# Mutating a minibinder against protein adenylyltransferase

Target, protein adenylyltransferase: MRDPYLYDDIPILRNKLGIRNQVLLDNAEADYVVYRLKDLALNPLSGDYHTGHLLGMHEYIFGDLYEWAGIPRTISIYKEEDVLGGQSVEYSDPFDIVNDVHHTLSDMRAKKWIDMTRQQQALEFCDSLACLWKIHPFREGNTRTTITFCCQFADEMGFPLDRKLFEENSMYVRTALVAYNAFFADGTDFSKKEYLRKIVYDALG

Starting binder: DPDEAGLPPEELARRKRRREYKRDMMAMFRRYYQAGAEFDDAAYEKMLSRHRRFLEEDGDERAAYEFW

Predicted structure:
């Protein structure tokens, strides 16, 4: 089945700039995204941190590049991960994305974060972040959007994290999210949670 | 290394440091997946310290989001 996000004749994402070369697209994306992420750090989006807020954040970050910015993906995704021996994390079925996001954000918002110790906040934040990230709602930009969203949520709830620690260790954080989510529908569970928990705990402090 | 032909020495050295960092990061995680393995605090601290130093020396703001 054809991937509707790619140009018909080359394996490059359709984009608003008309770029048909992967190196040029990567460079343009990097420049646009860095600008938008820095702006969000200074000017967080107003909202209630429900599904529309997450989608709106993705649209803000990627809206100049992609027509599908802010719109949940319509296809399954598979991303081979070295740390999992080439296996992918099991991301949400496209049909379930909106319900999965709603459920995850409802649970995250219902927690009494202000009443938690730093240790409890680290454990619950890891679970919330990892759960939302595992959904992978968009064709691309899931890690940047999810981490930004969850860190701004933490600010709003009164338990801010040191985002610079995450940004400076972006490969570590992404790999730790993969390891955190290494459990599968067949009952296999290779999840390892400690690397994400450690850096989140350090970021709280 | 055809992609690297003609690059300045500083850029070649920077790319080498990033490849070594990636390799060592993956090795740290793979060891953790071995049976009986436990979380390695020293490896964690070394990786965070090494990457922070790399970012400070190179001054590239885009590198902060490179893997996201």
């Amino acid at each position: 089945m054809r991937d509707p996000y790619l140009y018909d004749d080359i394996p490059i994402l359709r984009n608003k700039l008309g770029i048909r070369n992967q190196v040029l697209l990567d460079n343009a994306e990097a420049d646009y995204v860095v600008y938008r992420l820095k702006d969000l750090a200074l000017n967080p989006l107003s909202g209630d941190y429900h599904t529309g807020h997450l989608l709106g954040m993705h649209e803000y970050i990627f809206g100049d590049l992609y027509e599908w910015a802010g719109i949940p993906r319509t296809i399954s995704i598979y991303k081979e991960e070295d740390v999992l021996g080439g296996q992918s994390v099991e991301y949400s079925d496209p049909f379930d994305i909106v319900n999965d996001v709603h459920h995850t954000l409802s649970d995250m918002r219902a927690k009494k974060w202000i009443d938690m110790t730093r240790q409890q906040q680290a454990l619950e934040f890891c679970d919330s972040l990892a759960c939302l990230w595992k959904i992978h709602p968009f064709r691309e930009g899931n890690t940047r959007t999810t981490i930004t969203f969850c860190c701004q949520f933490a600010d709003e709830m009164g338990f801010p994290l040191d985002r610079k620690l995450f940004e400076e260790n972006s490969m570590y954080v992404r790999t730790a999210l993969v390891a955190y989510n290494a459990f599968f529908a067949d009952g296999t569970d290779f999840s390892k949670k400690e690397y994400l928990r450690k850096i989140v705990y350090d970021a709280l402090g | 290394d055809p992609d690297e032909a003609g690059l300045p020495p500083e850029e070649l050295a920077r790319r080498k440091r990033r490849r070594e960092y990636k390799r060592d990061m993956m090795a740290m995680f793979r060891r953790y997946y071995q049976a009986g393995a436990e979380f390695d605090d020293a490896a964690y601290e070394k990786m965070l310290s090494r990457h922070r130093r790399f970012l400070e020396e190179d001054g590239d703001e885009r590198a902060a989001y490179e893997f996201w």

All structures and mutation effects here come from computation, not from experiment.

## Design 1

What does K22E, a charge reversal in the binder's first helix, do?

Prediction: It is tolerated, and the starting design remains the baseline. Glutamate rests against target M171 just as lysine does, which suggests that charge matters little to this contact.

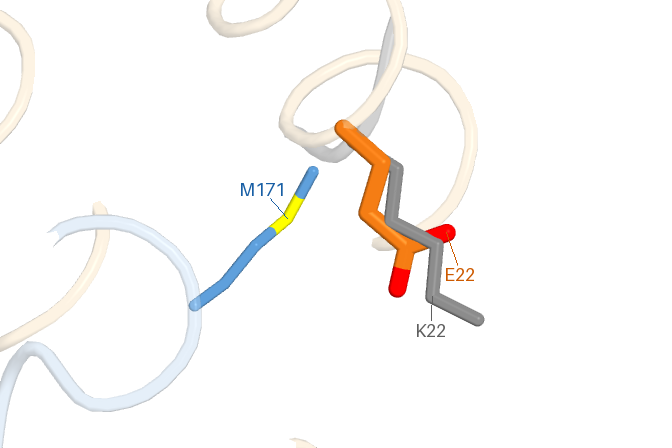
K22E beside target M171, with the old side chain gray, the new one orange and target residues blue. The close-ups each come from a single predicted structure, whose polar contacts are dashed; the description keeps to bonds found in a majority of the models.

## Design 2

How does F39Q, in the loop after the binder's first helix, fare?

Prediction: The modelled interaction gets weaker, so F39 stays. Its ring lies against target E194, Y195 and K198. Glutamine keeps only Y195 of these, while adding a hydrogen bond to target Y172. The binder shifts, and its M25 and M28 lose contact with Y172, so the ring probably helps hold the pose.

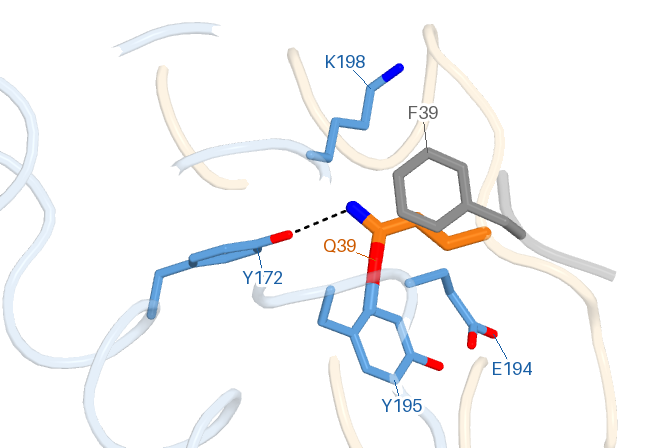
F39Q with target Y172, E194, Y195 and K198.

## Design 3

What follows from A64R in the binder's third helix?

Prediction: Predicted affinity increases, and this design becomes the baseline. Arginine preserves alanine's contact with target E167 and its backbone hydrogen bond to target S170, and adds a salt bridge to target E168. A larger, polar side chain may suit this acidic patch, although packing also changes elsewhere.

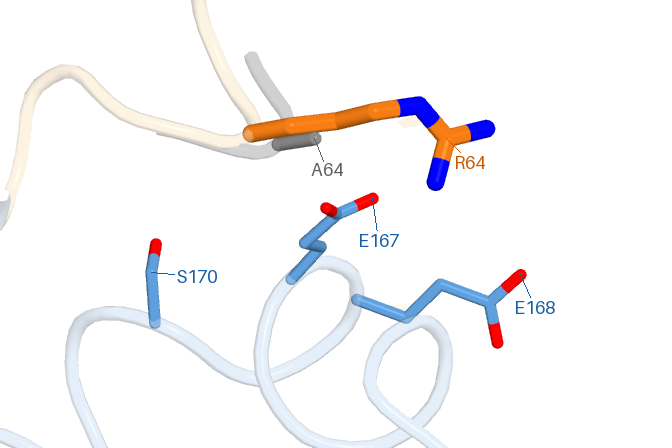
A64R with target E167, E168 and S170.

## Design 4

E66I puts a hydrophobic residue in the binder's C-terminal loop. What is the effect?

Prediction: The mutation is advantageous and joins the baseline. Glutamate has no consistent target contact, and isoleucine only grazes target A30, so the contacts do not explain the gain.

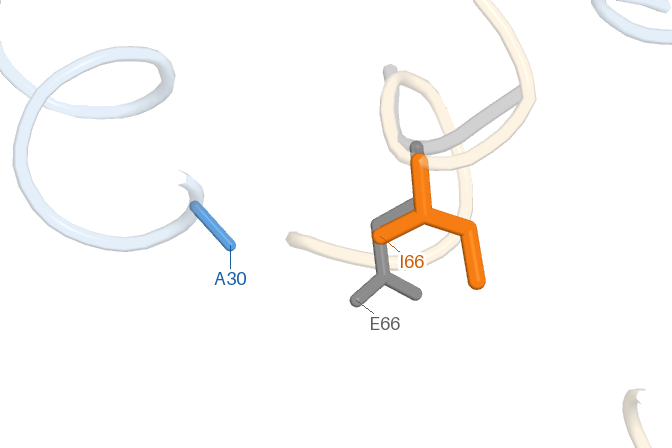
E66I near target A30.

## Design 5

How does the complex respond to L48W in the binder's second helix?

Prediction: It is strongly destabilized in the model, and L48 is kept. Leucine sits against target N169 and Y172. Tryptophan hydrogen-bonds to N169 and reaches target L165 but leaves Y172, while binder R30 loses its packing against target D82. The indole may be too bulky for leucine's place.

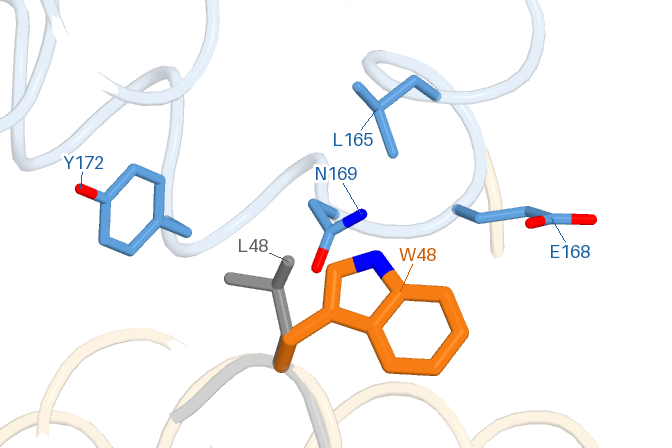
L48W among target L165, E168, N169 and Y172.

## Design 6

R62K exchanges one positive residue for another in the binder's third helix. What happens?

Prediction: Predicted affinity decreases sharply, so the baseline keeps R62. Lysine retains the salt bridge to target D31 and the contact with A30, but not arginine's packing against D31 and V34. Farther away, binder Y33 loses its hydrogen bond to the backbone of target F190. Arginine's reach and broad guanidinium group seem to supply something that charge alone cannot.

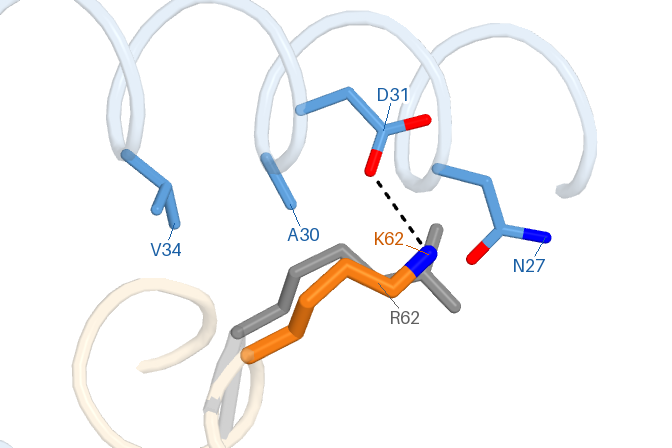
R62K with target N27, A30, D31 and V34.

## Design 7

What does R64N, which puts a neutral amide in the binder's third helix, do?

Prediction: It is tolerated, without displacing the baseline. Asparagine gives up the salt bridge but touches target E167 and E168 and keeps the backbone hydrogen bond to S170. In this setting, the salt bridge appears dispensable.

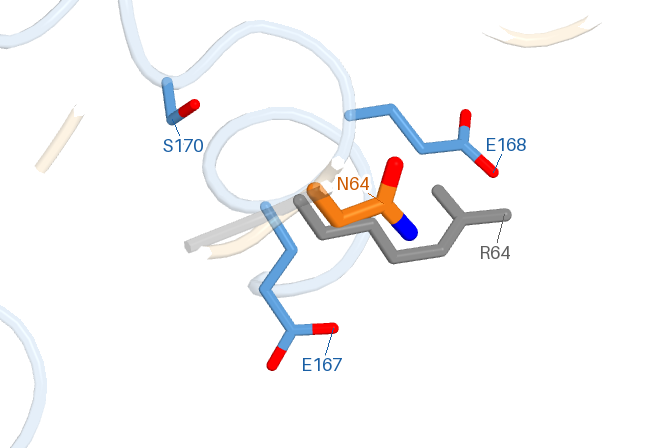
R64N beside target E167, E168 and S170.

## Design 8

How does R64K compare at the same binder position?

Prediction: The modelled interaction is about as strong, and R64 stays. Lysine keeps the contact with target E167 and the backbone bond to S170 but forms no bridge to E168, again suggesting that this baseline can do without it.

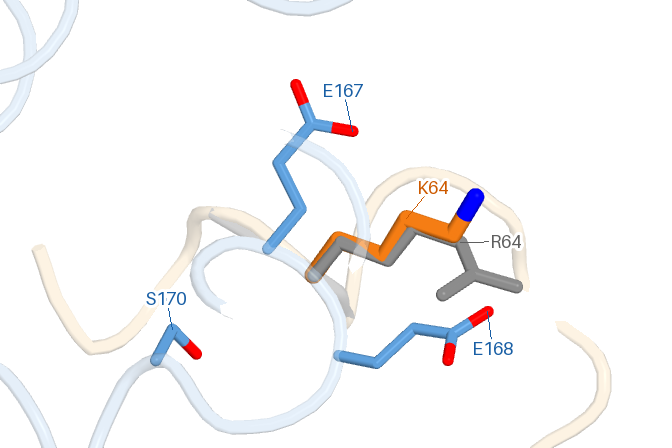
R64K beside target E167, E168 and S170.

## Design 9

What is the effect of W68L at the binder's C-terminus?

Prediction: It is damaging and is not adopted. Tryptophan nestles among target T143, R144, I147, F166, E167 and S170, and hydrogen-bonds to the S170 backbone. Leucine bonds to T143 through its own backbone, but loses I147, F166, E167 and the bond to S170. It is probably too small to fill the site, and its side chain cannot donate a hydrogen bond.

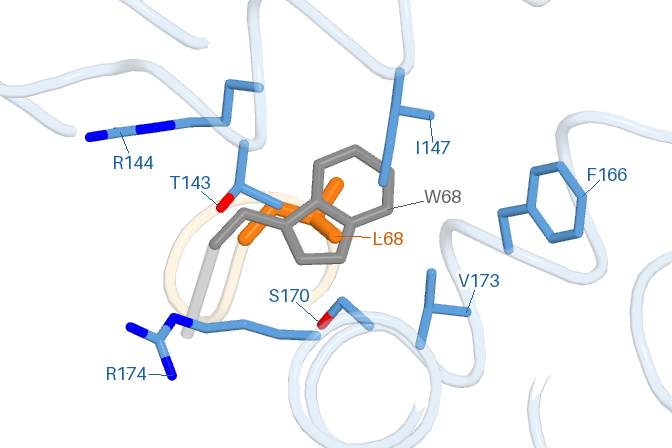
W68L among target T143, R144, I147, F166 and S170.

## Design 10

H51S shortens a side chain in the binder's second helix. How does the design fare?

Prediction: It is superior by the score and becomes the baseline. Histidine touches target E168 and N169 and hydrogen-bonds to the E168 backbone. Serine keeps only N169, while binder M25 gains contact with target Y172. A smaller residue may ease crowding enough to outweigh the lost bond.

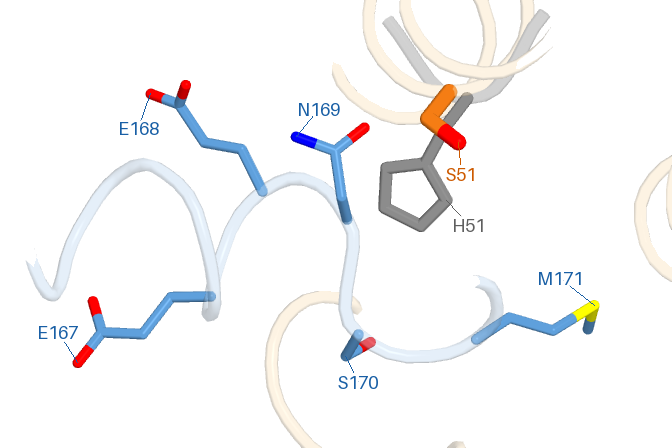
H51S along target residues E167 to M171.

## Design 11

What does D3W do in the binder's N-terminal loop?

Prediction: Predicted affinity hardly changes, and the baseline stands. Aspartate only brushes target Q22 and V23, whereas tryptophan lies against target I12, N21 and Q22. Extra contact at this edge of the interface seems to be worth little.

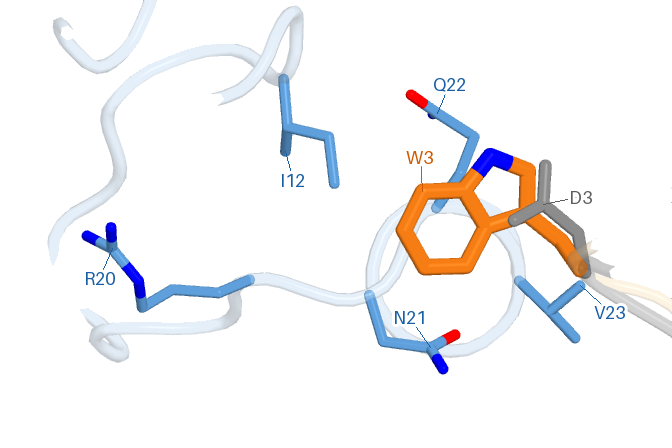
D3W with target I12, R20, N21, Q22 and V23.

## Design 12

And what of D3F, with a smaller aromatic ring at that binder position?

Prediction: This too is tolerated, and D3 remains. Phenylalanine settles against target V23, turning a glancing touch into packing with no clear benefit.

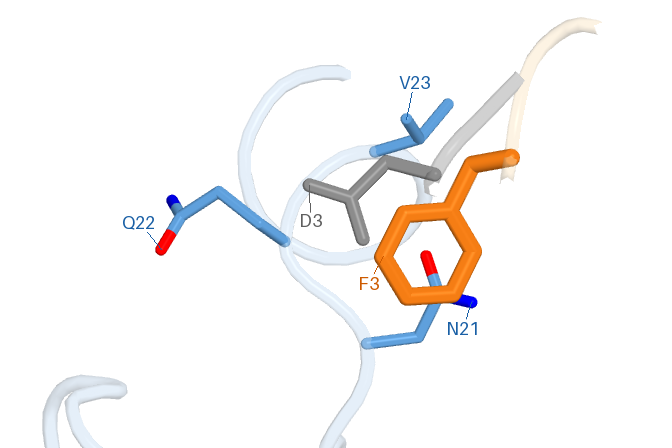
D3F with target N21, Q22 and V23.

## Design 13

How does E11I, in the binder's first helix, affect the complex?

Prediction: Modelled stability is about the same, so the baseline is unchanged. Glutamate only just reaches target N27, and isoleucine makes no lasting contact. There is apparently little to lose here.

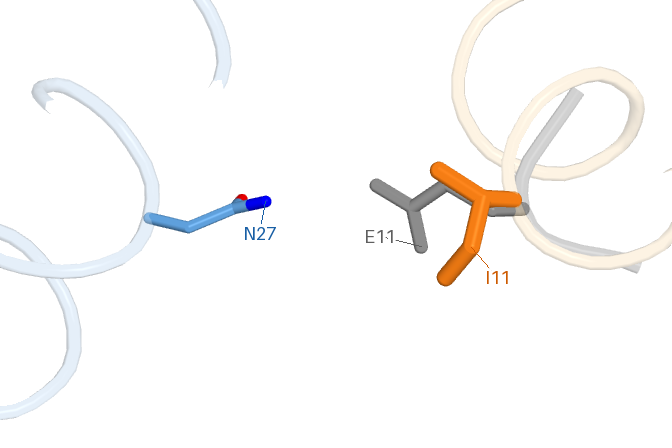
E11I near target N27.

## Design 14

S51T adds a methyl group in the binder's second helix. What results?

Prediction: The design is about level by the score, and S51 stays. Threonine only skims target E168 and N169, and binder M25 loses its contact with target Y172. Small size at position 51 therefore seems a likelier reason for the earlier gain than that M25 contact.

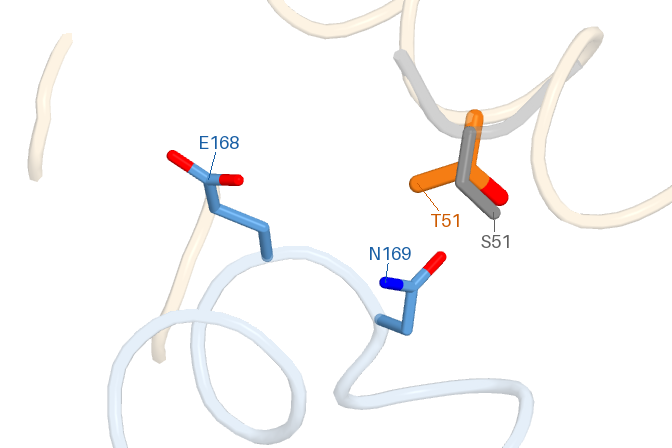
S51T beside target E168 and N169.

## Design 15

What does R64N do to the present baseline, which carries H51S?

Prediction: The modelled interaction gets much weaker, and R64 is retained. Asparagine keeps target E167 and the backbone bond to S170, but now has no contact with E168. Binder M26 also loses target D82 and M171. Since binder H51 is no longer there to hold E168, arginine's salt bridge may matter more than it does in design 7.

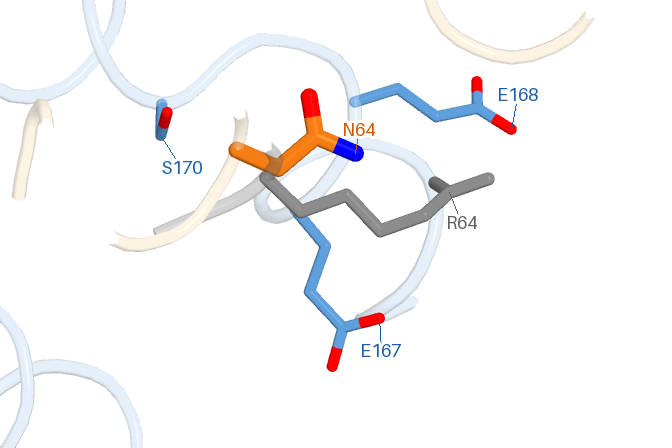
R64N with target E167, E168 and S170.

## Design 16

What happens with R62L, a hydrophobic replacement in the binder's third helix?

Prediction: It is severely damaging and is dropped. Leucine makes no stable target contact, forfeiting the salt bridge to target D31 and the packing along A30, D31 and V34, and the binder shifts position. Taken with R62K, this suggests that the site needs arginine's shape along with its charge.

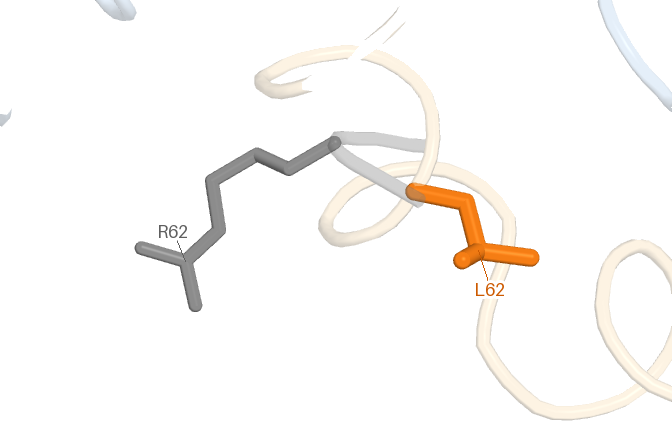
R62L, with the old binder overlaid on the new pose and no target residue near enough to draw.

## Design 17

E11D shortens an acidic side chain in the binder's first helix. What is the outcome?

Prediction: Expected affinity is essentially unchanged, and E11 stays. Aspartate loses the faint contact with target N27, which appears to contribute little.

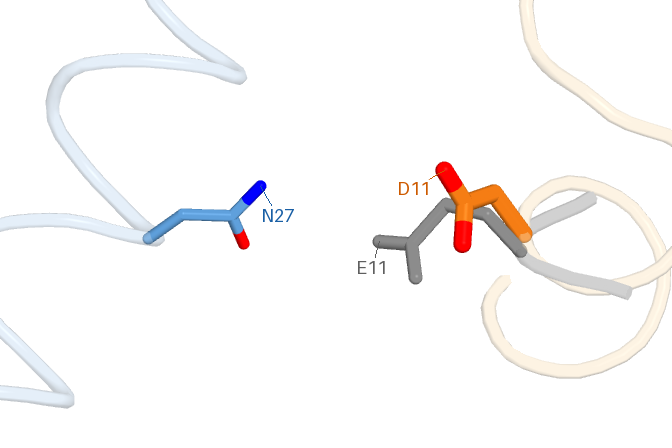
E11D near target N27.

## The final design

The best design is H51S+A64R+E66I. It is far superior to the start by the score, and its interface is predicted with confidence.

Final binder: DPDEAGLPPEELARRKRRREYKRDMMAMFRRYYQAGAEFDDAAYEKMLSRSRRFLEEDGDERARYIFW

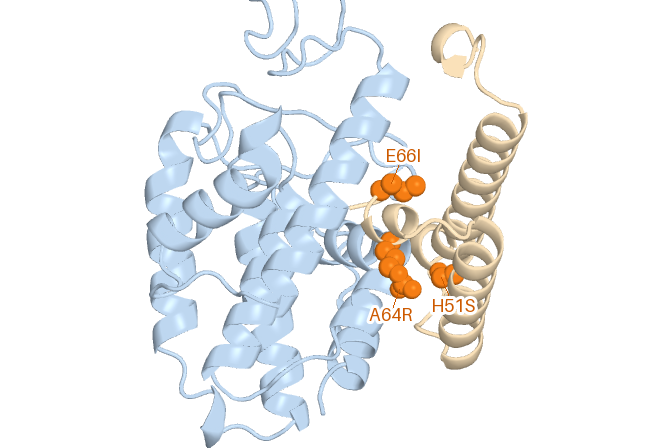
The final complex, with the target pale blue, the binder pale orange and the side chains that differ from the start as orange spheres.

## What this target wants from a binder

The predictions favor large aromatic side chains at binder position 39, against target E194, Y195 and K198, and at position 68, where tryptophan reaches target I147 and F166. They favor arginine at 62, which both pairs with target D31 and packs along its helix.

Beside target E168 and N169, they favor leucine over tryptophan at binder position 48, a small hydroxyl residue at 51, and arginine at 64. The last two appear linked, since asparagine at 64 is tolerated with H51 but very damaging with S51. Isoleucine is preferred to glutamate at 66, for reasons the contacts leave unclear.

Binder M25, M26, F29, Y33, Y44 and Y65 also form much of the modelled interface, but no mutation tests them. The substitutions tried at binder positions 3, 11 and 22 make little difference.

The predictions argue against shrinking the aromatic anchors, adding bulk at 48, replacing R62 even with lysine, and assuming that a mutation tolerated on one baseline is safe on the next.